# Fitting an antibody to an alpha/beta hydrolase

How does an antibody grip a surface where charged side chains, greasy patches and bare backbone lie side by side? Each polar group it covers gives up water and needs a new partner, while each nonpolar patch needs a shape that fits. That is the problem at this site on an alpha/beta hydrolase from Bacillaceae, where a helix, strands and loops meet.

The target sequence, which may be one domain of the protein: MRIEKYKVETPKGTLQYNISGNGKPNIVLINGGSGPIEGWMKILPAISESSSVFSYNRFGVAGSDKPKESQDGFNIVNTLREALTSVGFKPPFLLAGHS

The starting antibody Fv, with its heavy and light variable domains: VH: DVQLQESGPSLVKPSQTLSLTCSVTGDSFKNQAYSWIRKFPGNRLEYMGYVTYRGNTTYNPSLKSRISITRDTSKNQYYLDLNSVTTEDTATYYCANANLDYWGQGTLVTVSA VL: DIVLTQSPATLSVTPGNSVSLSCRASQSVSDYLHWYQQKSHESPRLLIKYASTRESGIPSRFRGRGRGTRFRLSINSVETEDFGMYFCQQDYGDIDTFGGGTKLEIK

Modelled complex:
């Protein structure tokens, strides 16, 4: 299964992402550690039927740039929301994650 | 890095459609969403709406029946159409990226008989 | 829509003095509140994003704080280049909104 991927520039580098669906709510998928976008393949079709779903590769994963700074929670959150805003994916969000 | 330039007529008659173009350069991946904003006489800013690269739009509810924002991804151009204008639509019109950290220089559009 | 109310509408200051500008949201915007400067015949310039993060190239005399519904922009030791309009903007809701602005002028 191929997931179409796009790139977005942030002040800290380029991130690879996917947006699927065009409904509400806006869902942001959070990968643990080094997990790639493809880790969501099994559920993405179902949740994107009624919602818009953003998923991305963190710095150092797949086609995203290598990190230029430590990947603590503050830096990860700031990078993520700059990317979300840049591509027009606005709050409120439902967050979903795994590790 | 991203540069934006508005173009279009500076004078539009009431009841006509105001049509503007935003030309974008420096967006290497062409994946940003782009917005239209206007500033009225008296310095009030109004966010009009945005369009994503994928073509999804969100419009200010106050304009929803009159506004259309479209794009041509091959030219990296974004378009504003505002129908049935009145003198109250006289403003400086800006395009910007969705983060609103890159703005065009703005174009004054006057609606007058 | 989320209404942003800026105060004061006009603020007169002698260069070298410090000022504080207020922006109040009609409902919580978390820290999705940003500050812009606009001088005559120029486009708005982003100063502060996410309530407190200075944009690259913005002097350290500009500081933002706040969360939720109450936000402030401080300018320490105002310089002559700082005079102009200041706007807050939120992008938390489905549609962005701007405050009515504060005019910073020389006393």
């Amino acid at each position: 299964m191929r997931i179409e991927k796009y790139k977005v520039e942030t002040p800290k580098g380029t991130l690879q992402y996917n947006i699927s669906g065009n409904g509400k709510p806006n869902i942001v998928l959070i990968n643990g550690g080094s997990g790639p976008i493809e880790g969501w393949m099994k559920i993405l079709p179902a949740i994107s039927e009624s919602s818009s779903v953003f998923s991305y590769n963190r710095f150092g994963v797949a086609g995203s740039d290598k990190p230029k700074e430590s990947q603590d929670g503050f830096n990860i959150v700031n990078t993520l929301r700059e990317a979300l805003t840049s591509v027009g994916f606005k709050p409120p969000f439902l967050l979903a994650g795994h590790s | 890095d991203v540069q934006l330039q508005e173009s279009g007529p500076s004078l539009v008659k009431p009841s006509q459609t105001l049509s503007l173009t935003c030309s974008v350069t420096g967006d290497s991946f062409k994946n940003q969403a782009y917005s239209w904003i206007r500033k009225f006489p008296g310095n009030r800013l109004e966010y009009m709406g945005y369009v994503t690269y994928r073509g999804n739009t969100t419009y200010n509810p106050s304009l929803k029946s009159r506004i259309s924002i479209t794009r041509d991804t091959s030219k990296n151009q974004y378009y504003l159409d505002l129908n049935s204008v009145t003198t109250e639509d006289t403003a400086t019109y800006y395009c910007a990226n969705a983060n609103l950290d890159y703005w065009g220089q703005g174009t004054l559009v006057t609606v007058s008989a | 829509d989320i209404v942003l109310t800026q105060s004061p509408a006009t603020l007169s200051v002698t260069p070298g003095n410090s000022v504080s500008l207020s922006c109040r949201a009609s409902q919580s915007v978390s820290d999705y509140l940003h500050w812009y400067q606009q001088k005559s015949h120029e486009s708005p310039r982003l100063l502060i994003k996410y309530a407190s993060t200075r944009e690259s190239g913005i002097p350290s005399r500009f500081r933002g704080r706040g969360r939720g519904t109450r936000f402030r922009l401080s300018i320490n030791s105002v310089e002559t280049e700082d005079f102009g309009m200041y706007f807050c903007q939120q992008d938390y809701g489905d549609i962005d909104t701007f405050g009515g602005g504060t005019k910073l002028e020389i006393k």

Numbering runs sequentially along each chain and follows no antibody scheme. Every structure and outcome here is computed, and none has been confirmed by experiment. Each design alters the working design, meaning the best one so far.

## Around the target's helix and the loop that follows

Heavy Q32, in CDR-H1, only grazes target S86. Does heavy Q32H make the antibody a weaker binder?

Prediction: No, binding is about the same. The histidine rests against target V8 and S86, while heavy Y53 gains contact with target Y6 and heavy N99 hydrogen-bonds to S86. These additions bring no clear benefit, and the glutamine stays.

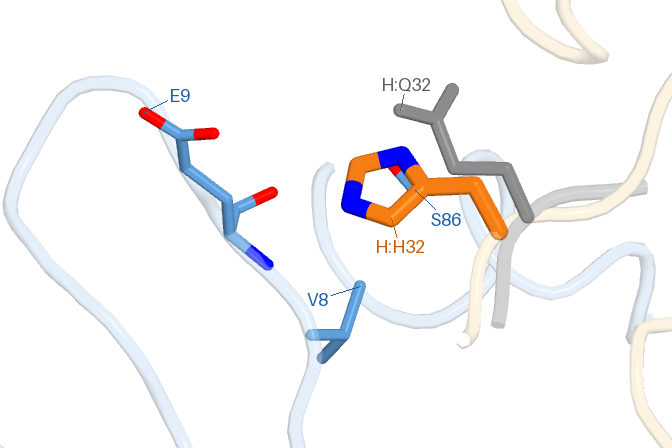
Heavy Q32H beside target V8, E9 and S86, with the old side chain gray, the new one orange and target residues blue. In every panel, a dashed line is a polar contact in that particular model; the discussion ignores those that don't recur across predictions.

Light Y92, in CDR-L3, lies against P91 in a target loop. Does the light Y92S variant still hold onto the target as well as before?

Prediction: Yes, and even better. Serine only brushes target P91 and P92. Elsewhere, heavy A98 meets target T85 and heavy N99 hydrogen-bonds to the backbone of target E82, though light Y50 loses its bond to T85. Removing the ring may let the heavy chain settle against the helix. The replacement joins the working design.

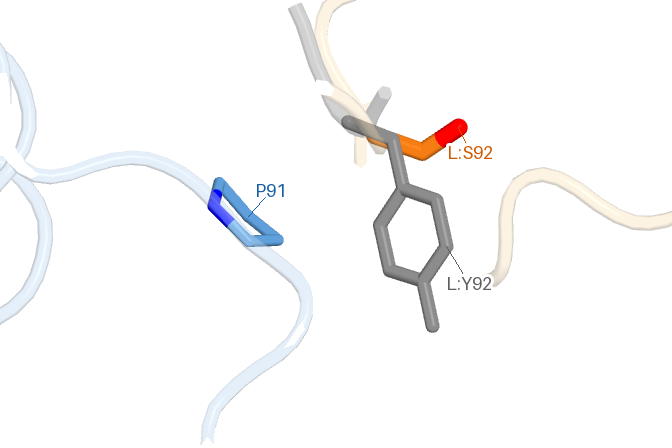
Light Y92S beside target P91.

Heavy Y53, in CDR-H2, has no lasting contact with the target. True or false: compared with the working design, heavy Y53A changes binding very little.

Prediction: False; binding improves. Alanine has no lasting contact either, but neighboring heavy R54 now leans on target I19. The smaller residue may give the loop room to approach, although its own contacts offer no explanation. This replacement is also kept.

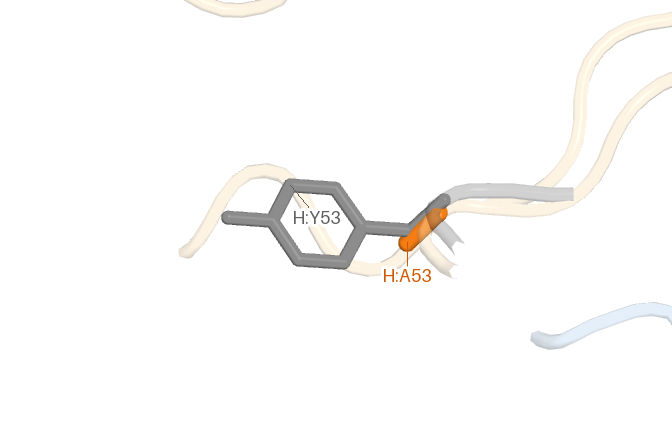
Heavy Y53A, with no target residue near enough to be drawn.

Light Y50, in CDR-L2, rests against R81 on the target's helix. Does light Y50E impair binding?

Prediction: Yes, severely. Glutamate stays against R81 and forms a salt bridge with it, but also sits close to the negative target E82. That repulsion and the loss of the aromatic surface probably outweigh the new bridge and the contacts gained elsewhere. The tyrosine stays.

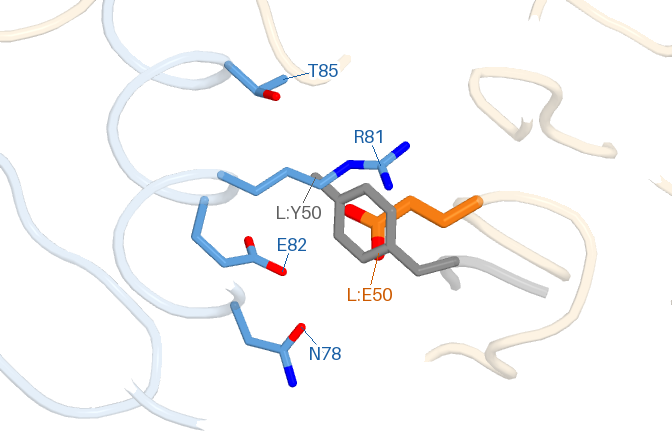
Light Y50E among target N78, R81, E82 and T85.

Light Y32, in CDR-L1, touches both target R81 and P91. Is light Y32F, which removes only the hydroxyl, harmful or helpful?

Prediction: Harmful, apparently. Phenylalanine keeps the contact with P91 but loses R81. The hydroxyl may extend the side chain's reach toward the arginine, so that one residue spans helix and loop. The replacement is dropped.

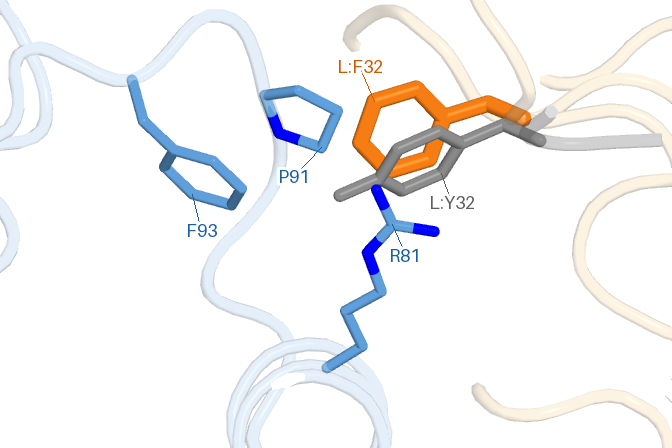
Light Y32F with target R81, P91 and F93.

Light K49, a framework residue, forms a salt bridge with target E82. Does light K49T make the antibody a weaker binder?

Prediction: No, binding is essentially unchanged. Threonine has no stable contact with the target, while heavy N99 gains a hydrogen bond to target S86. That bond may compensate, or the bridge may be worth little against competition from water. The working design keeps its lysine.

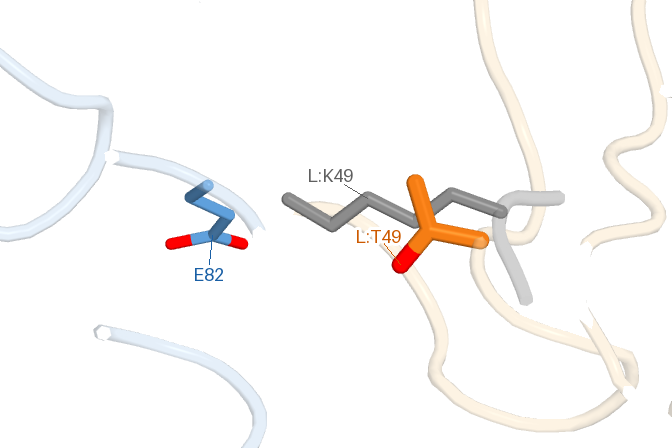
Light K49T near target E82.

Light Y32H puts a smaller, more polar ring where tyrosine touches target R81 and P91. Does this variant hold on as well as before?

Prediction: No, it holds on far less well. The histidine cannot be placed reliably, so there are no contacts to explain the loss. It may be too short to span the same gap. The replacement is set aside.

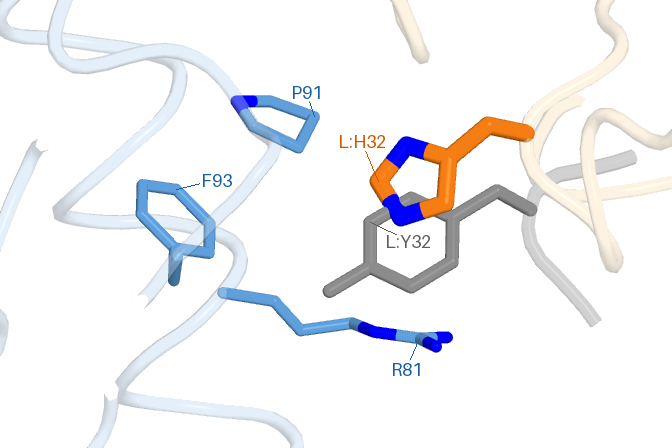
Light Y32H with target R81, P91 and F93.

## The target's loops at K90 and N22

Heavy Y50, in CDR-H2, lies against target K90. True or false: heavy Y50S makes very little difference to binding.

Prediction: True. Serine hardly reaches K90, but the backbone of light D94 picks up a hydrogen bond to that lysine, perhaps offsetting the lost packing. With no clear gain, the working design is unchanged.

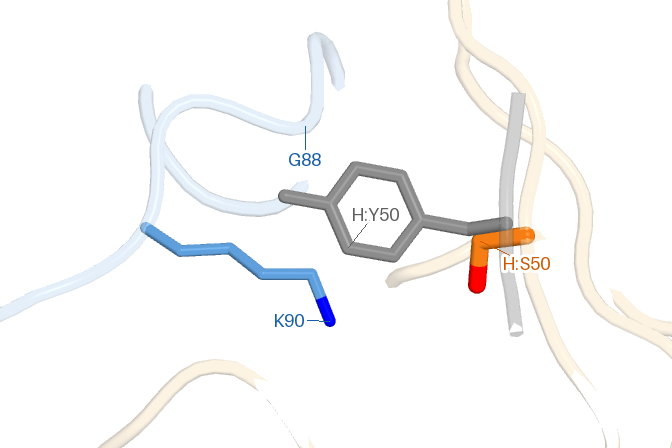
Heavy Y50S beside target G88 and K90.

Light D96, in CDR-L3, pairs with the same target K90 in a salt bridge. Does light D96G impair binding?

Prediction: Yes, binding is impaired. Glycine makes no lasting contact, and nothing new appears elsewhere. The lysine's loss of its charged partner is the likely cause, though glycine may also loosen the loop. The aspartate stays.

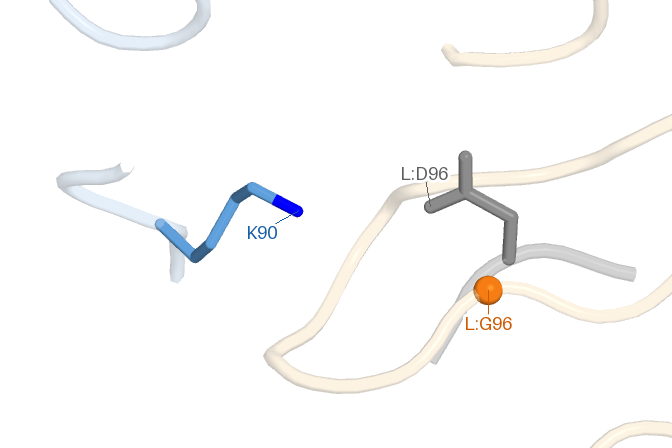
Light D96G near target K90.

Heavy N56, in CDR-H2, hydrogen-bonds to N22 in another target loop. Is heavy N56R harmful or helpful?

Prediction: Harmful, it seems. Arginine lies against N22 and bonds to the backbone of target G21. Meanwhile heavy R54 loses both its own bond to G21 and its contact with target I19, touching target Y6 instead. The two nearby arginines may compete for the same backbone and repel each other. This design is not kept.

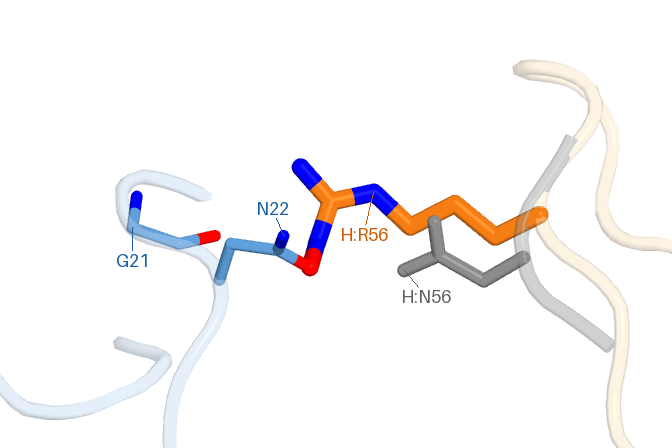
Heavy N56R beside target G21 and N22.

## Where both chains meet the target's helix

Heavy A98, in CDR-H3, touches target S86, light D31 forms a salt bridge with target R81, and light D91 skims target T85 and P91. Do heavy A98I, light D31S and light D91Y together make a weaker binder?

Prediction: Yes, a much weaker one. None of the new residues has a trustworthy modelled position. Added bulk and a missing salt bridge are plausible causes, but no single replacement can be blamed. All are dropped.

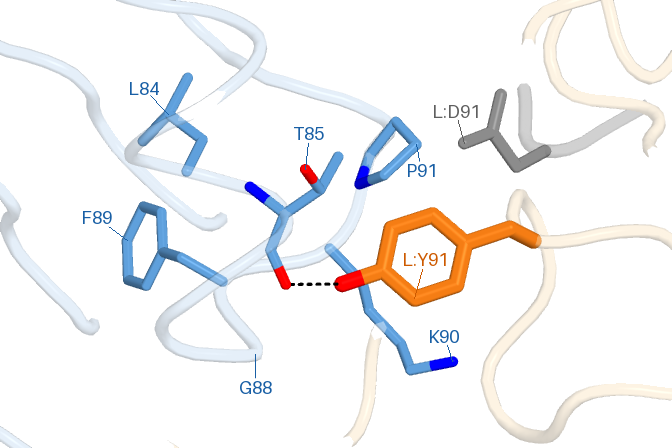
Light D91Y among target T85, G88, F89, K90 and P91.

Light Y32D swaps the ring touching target R81 and P91 for a short acidic side chain. Does the variant still hold on as well?

Prediction: No, its hold is far weaker. The aspartate's position is too uncertain to read contacts from. A negative charge near R81 apparently cannot stand in for tyrosine's length and flat surface, so the tyrosine remains.

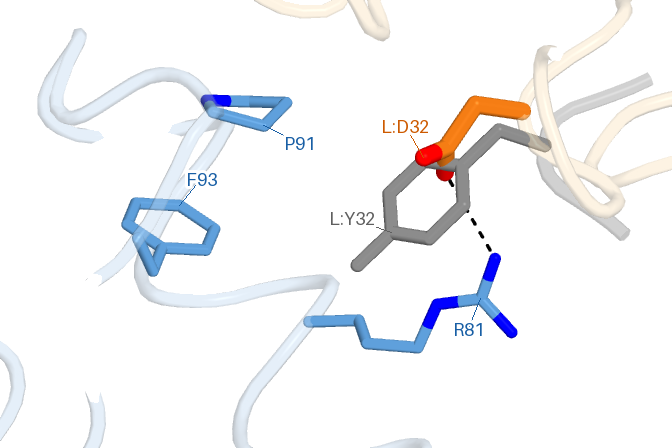
Light Y32D with target R81, P91 and F93.

Light Y32R replaces the same tyrosine, against target R81 and P91, with a long positive side chain. True or false: binding changes very little.

Prediction: False; binding deteriorates. Arginine keeps contact with P91 and hydrogen-bonds to target T85, but brings its charge close to R81. Repulsion probably hurts, while reaching P91 may explain why arginine and phenylalanine cost less than histidine and aspartate. The working design stands.

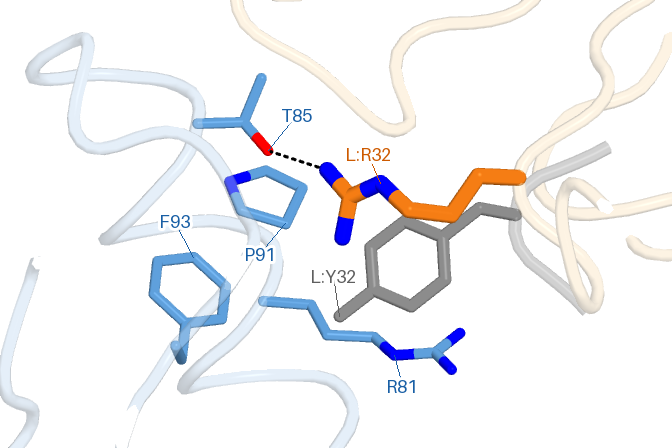
Light Y32R with target R81, T85, P91 and F93.

Heavy A33, in CDR-H1, sits against target V87 and shares a backbone-to-backbone hydrogen bond with target S86. Does heavy A33F impair binding?

Prediction: Yes, greatly. No dependable placement emerges for the phenylalanine. A bond between backbones holds the chains close, so there is probably no room for a large ring. Alanine is retained.

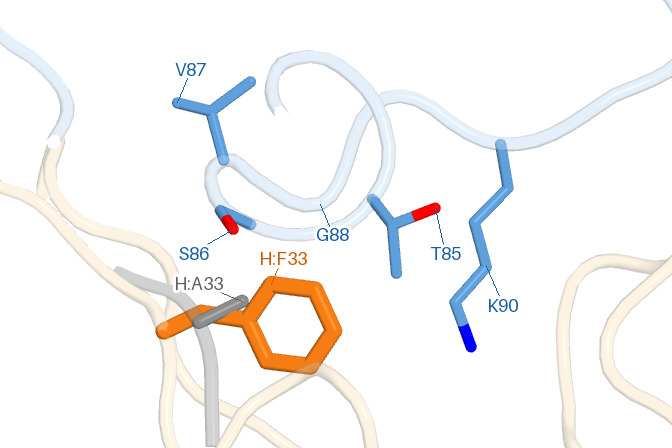
Heavy A33F beside target T85, S86, V87, G88 and K90.

In the working design, light D31 pairs with target R81, light Y32 touches target R81 and P91, and light D91 grazes target T85 and P91. Is combining light D31S, Y32P and D91Y harmful or helpful?

Prediction: Very harmful, apparently. Serine gives up the salt bridge and only brushes P91, proline touches R81 alone, and the new tyrosine lies on P91. Hydrogen bonds appear from heavy Y47 to target K90 and from light Y50 to target E82, without rescuing the design. Disruption of CDR-L1 may contribute, but the replacements cannot be judged separately, and none is kept.

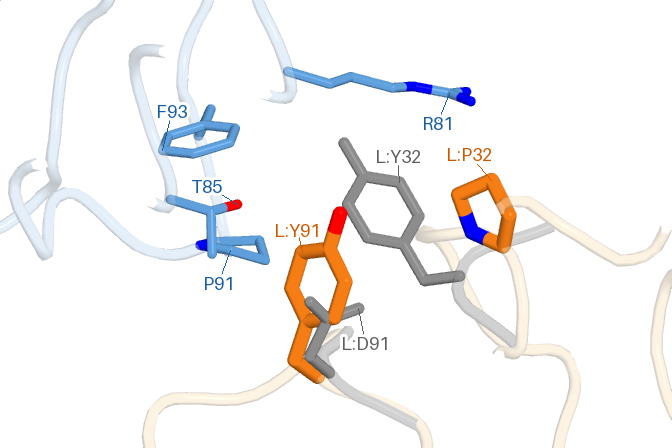
Light Y32P and D91Y with target R81, T85, P91 and F93.

Light D91, in CDR-L3, makes only glancing contact with target T85 and P91. Does light D91W on its own weaken binding?

Prediction: Yes, by a wide margin. Tryptophan spreads across target T85, G88, F89, K90 and P91, so contacts alone do not explain the result. Its bulk may wedge the surfaces out of their preferred fit, or the lost negative charge may matter near K90. The aspartate stays.

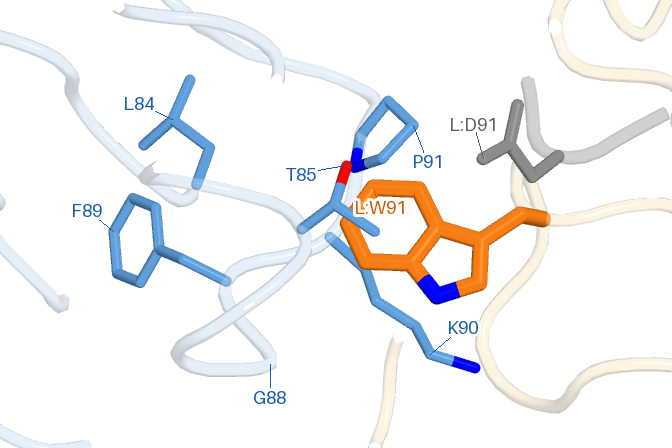
Light D91W among target T85, G88, F89, K90 and P91.

## The heavy chain and the target's strands

Heavy Q32 brushes target V8 and S86. Heavy R54 touches target I19 and bonds to the backbone of target G21, while heavy N56 bonds to target N22. With heavy Q32H, R54Y and N56R together, does the antibody hold on as well as before?

Prediction: Yes, and even better. The tyrosine nestles against target Y6, Y17, I19 and V87, a largely nonpolar patch suited to a ring. The new arginine hydrogen-bonds to N22 and the G21 backbone, and the histidine touches S86 and bonds to the backbone of target E9. Heavy A53 gains packing and a backbone bond with V87, and light Y50 regains its bond to target T85, although heavy F29 leaves target K7, E9 and T14.

Tried singly, Q32H is neutral and N56R harmful. Replacing heavy R54 may both cover the patch and free G21 for the new arginine, but R54Y is never tried alone, so the credit belongs to the combination. All three are carried forward.

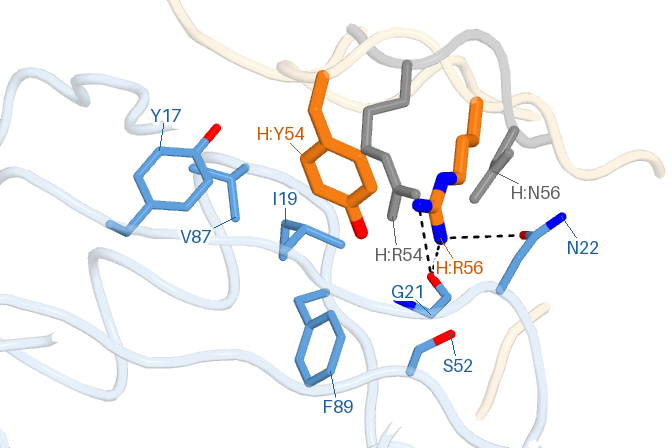
Heavy R54Y and N56R with target Y17, I19, G21, N22 and V87.

## The whole interface

The best design overall carries light Y92S and heavy Q32H, Y53A, R54Y and N56R. It is predicted to bind far better than the start, with a confidently modelled interface.

Its sequence: VH: DVQLQESGPSLVKPSQTLSLTCSVTGDSFKNHAYSWIRKFPGNRLEYMGYVTAYGRTTYNPSLKSRISITRDTSKNQYYLDLNSVTTEDTATYYCANANLDYWGQGTLVTVSA VL: DIVLTQSPATLSVTPGNSVSLSCRASQSVSDYLHWYQQKSHESPRLLIKYASTRESGIPSRFRGRGRGTRFRLSINSVETEDFGMYFCQQDSGDIDTFGGGTKLEIK

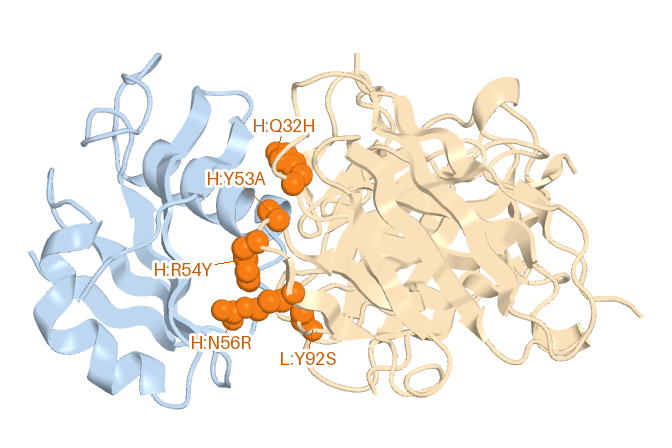
The final complex, with the target pale blue, the binder pale orange and side chains that differ from the start as orange spheres.

What does this target want from a binder? Along its helix and the following loop, the predictions favor tyrosines at light 50 and light 32, against target R81, T85 and P91, and an acid at light 96 for target K90. Light D31 also pairs with R81 and light D94 with target K24, though neither is tested alone. Heavy 33 is best kept small where its backbone meets target S86.

Toward the strands, the predictions favor an aromatic ring at heavy 54, together with arginine at heavy 56 and histidine at heavy 32. They also prefer small residues to tyrosine at heavy 53 and light 92, while heavy 50 and light 49 each tolerate a smaller polar side chain.

They argue against bulky rings at heavy 33 or light 91, arginines at both heavy 54 and 56, and charges placed beside like charges at target R81 and E82, where a partner for one can repel the other.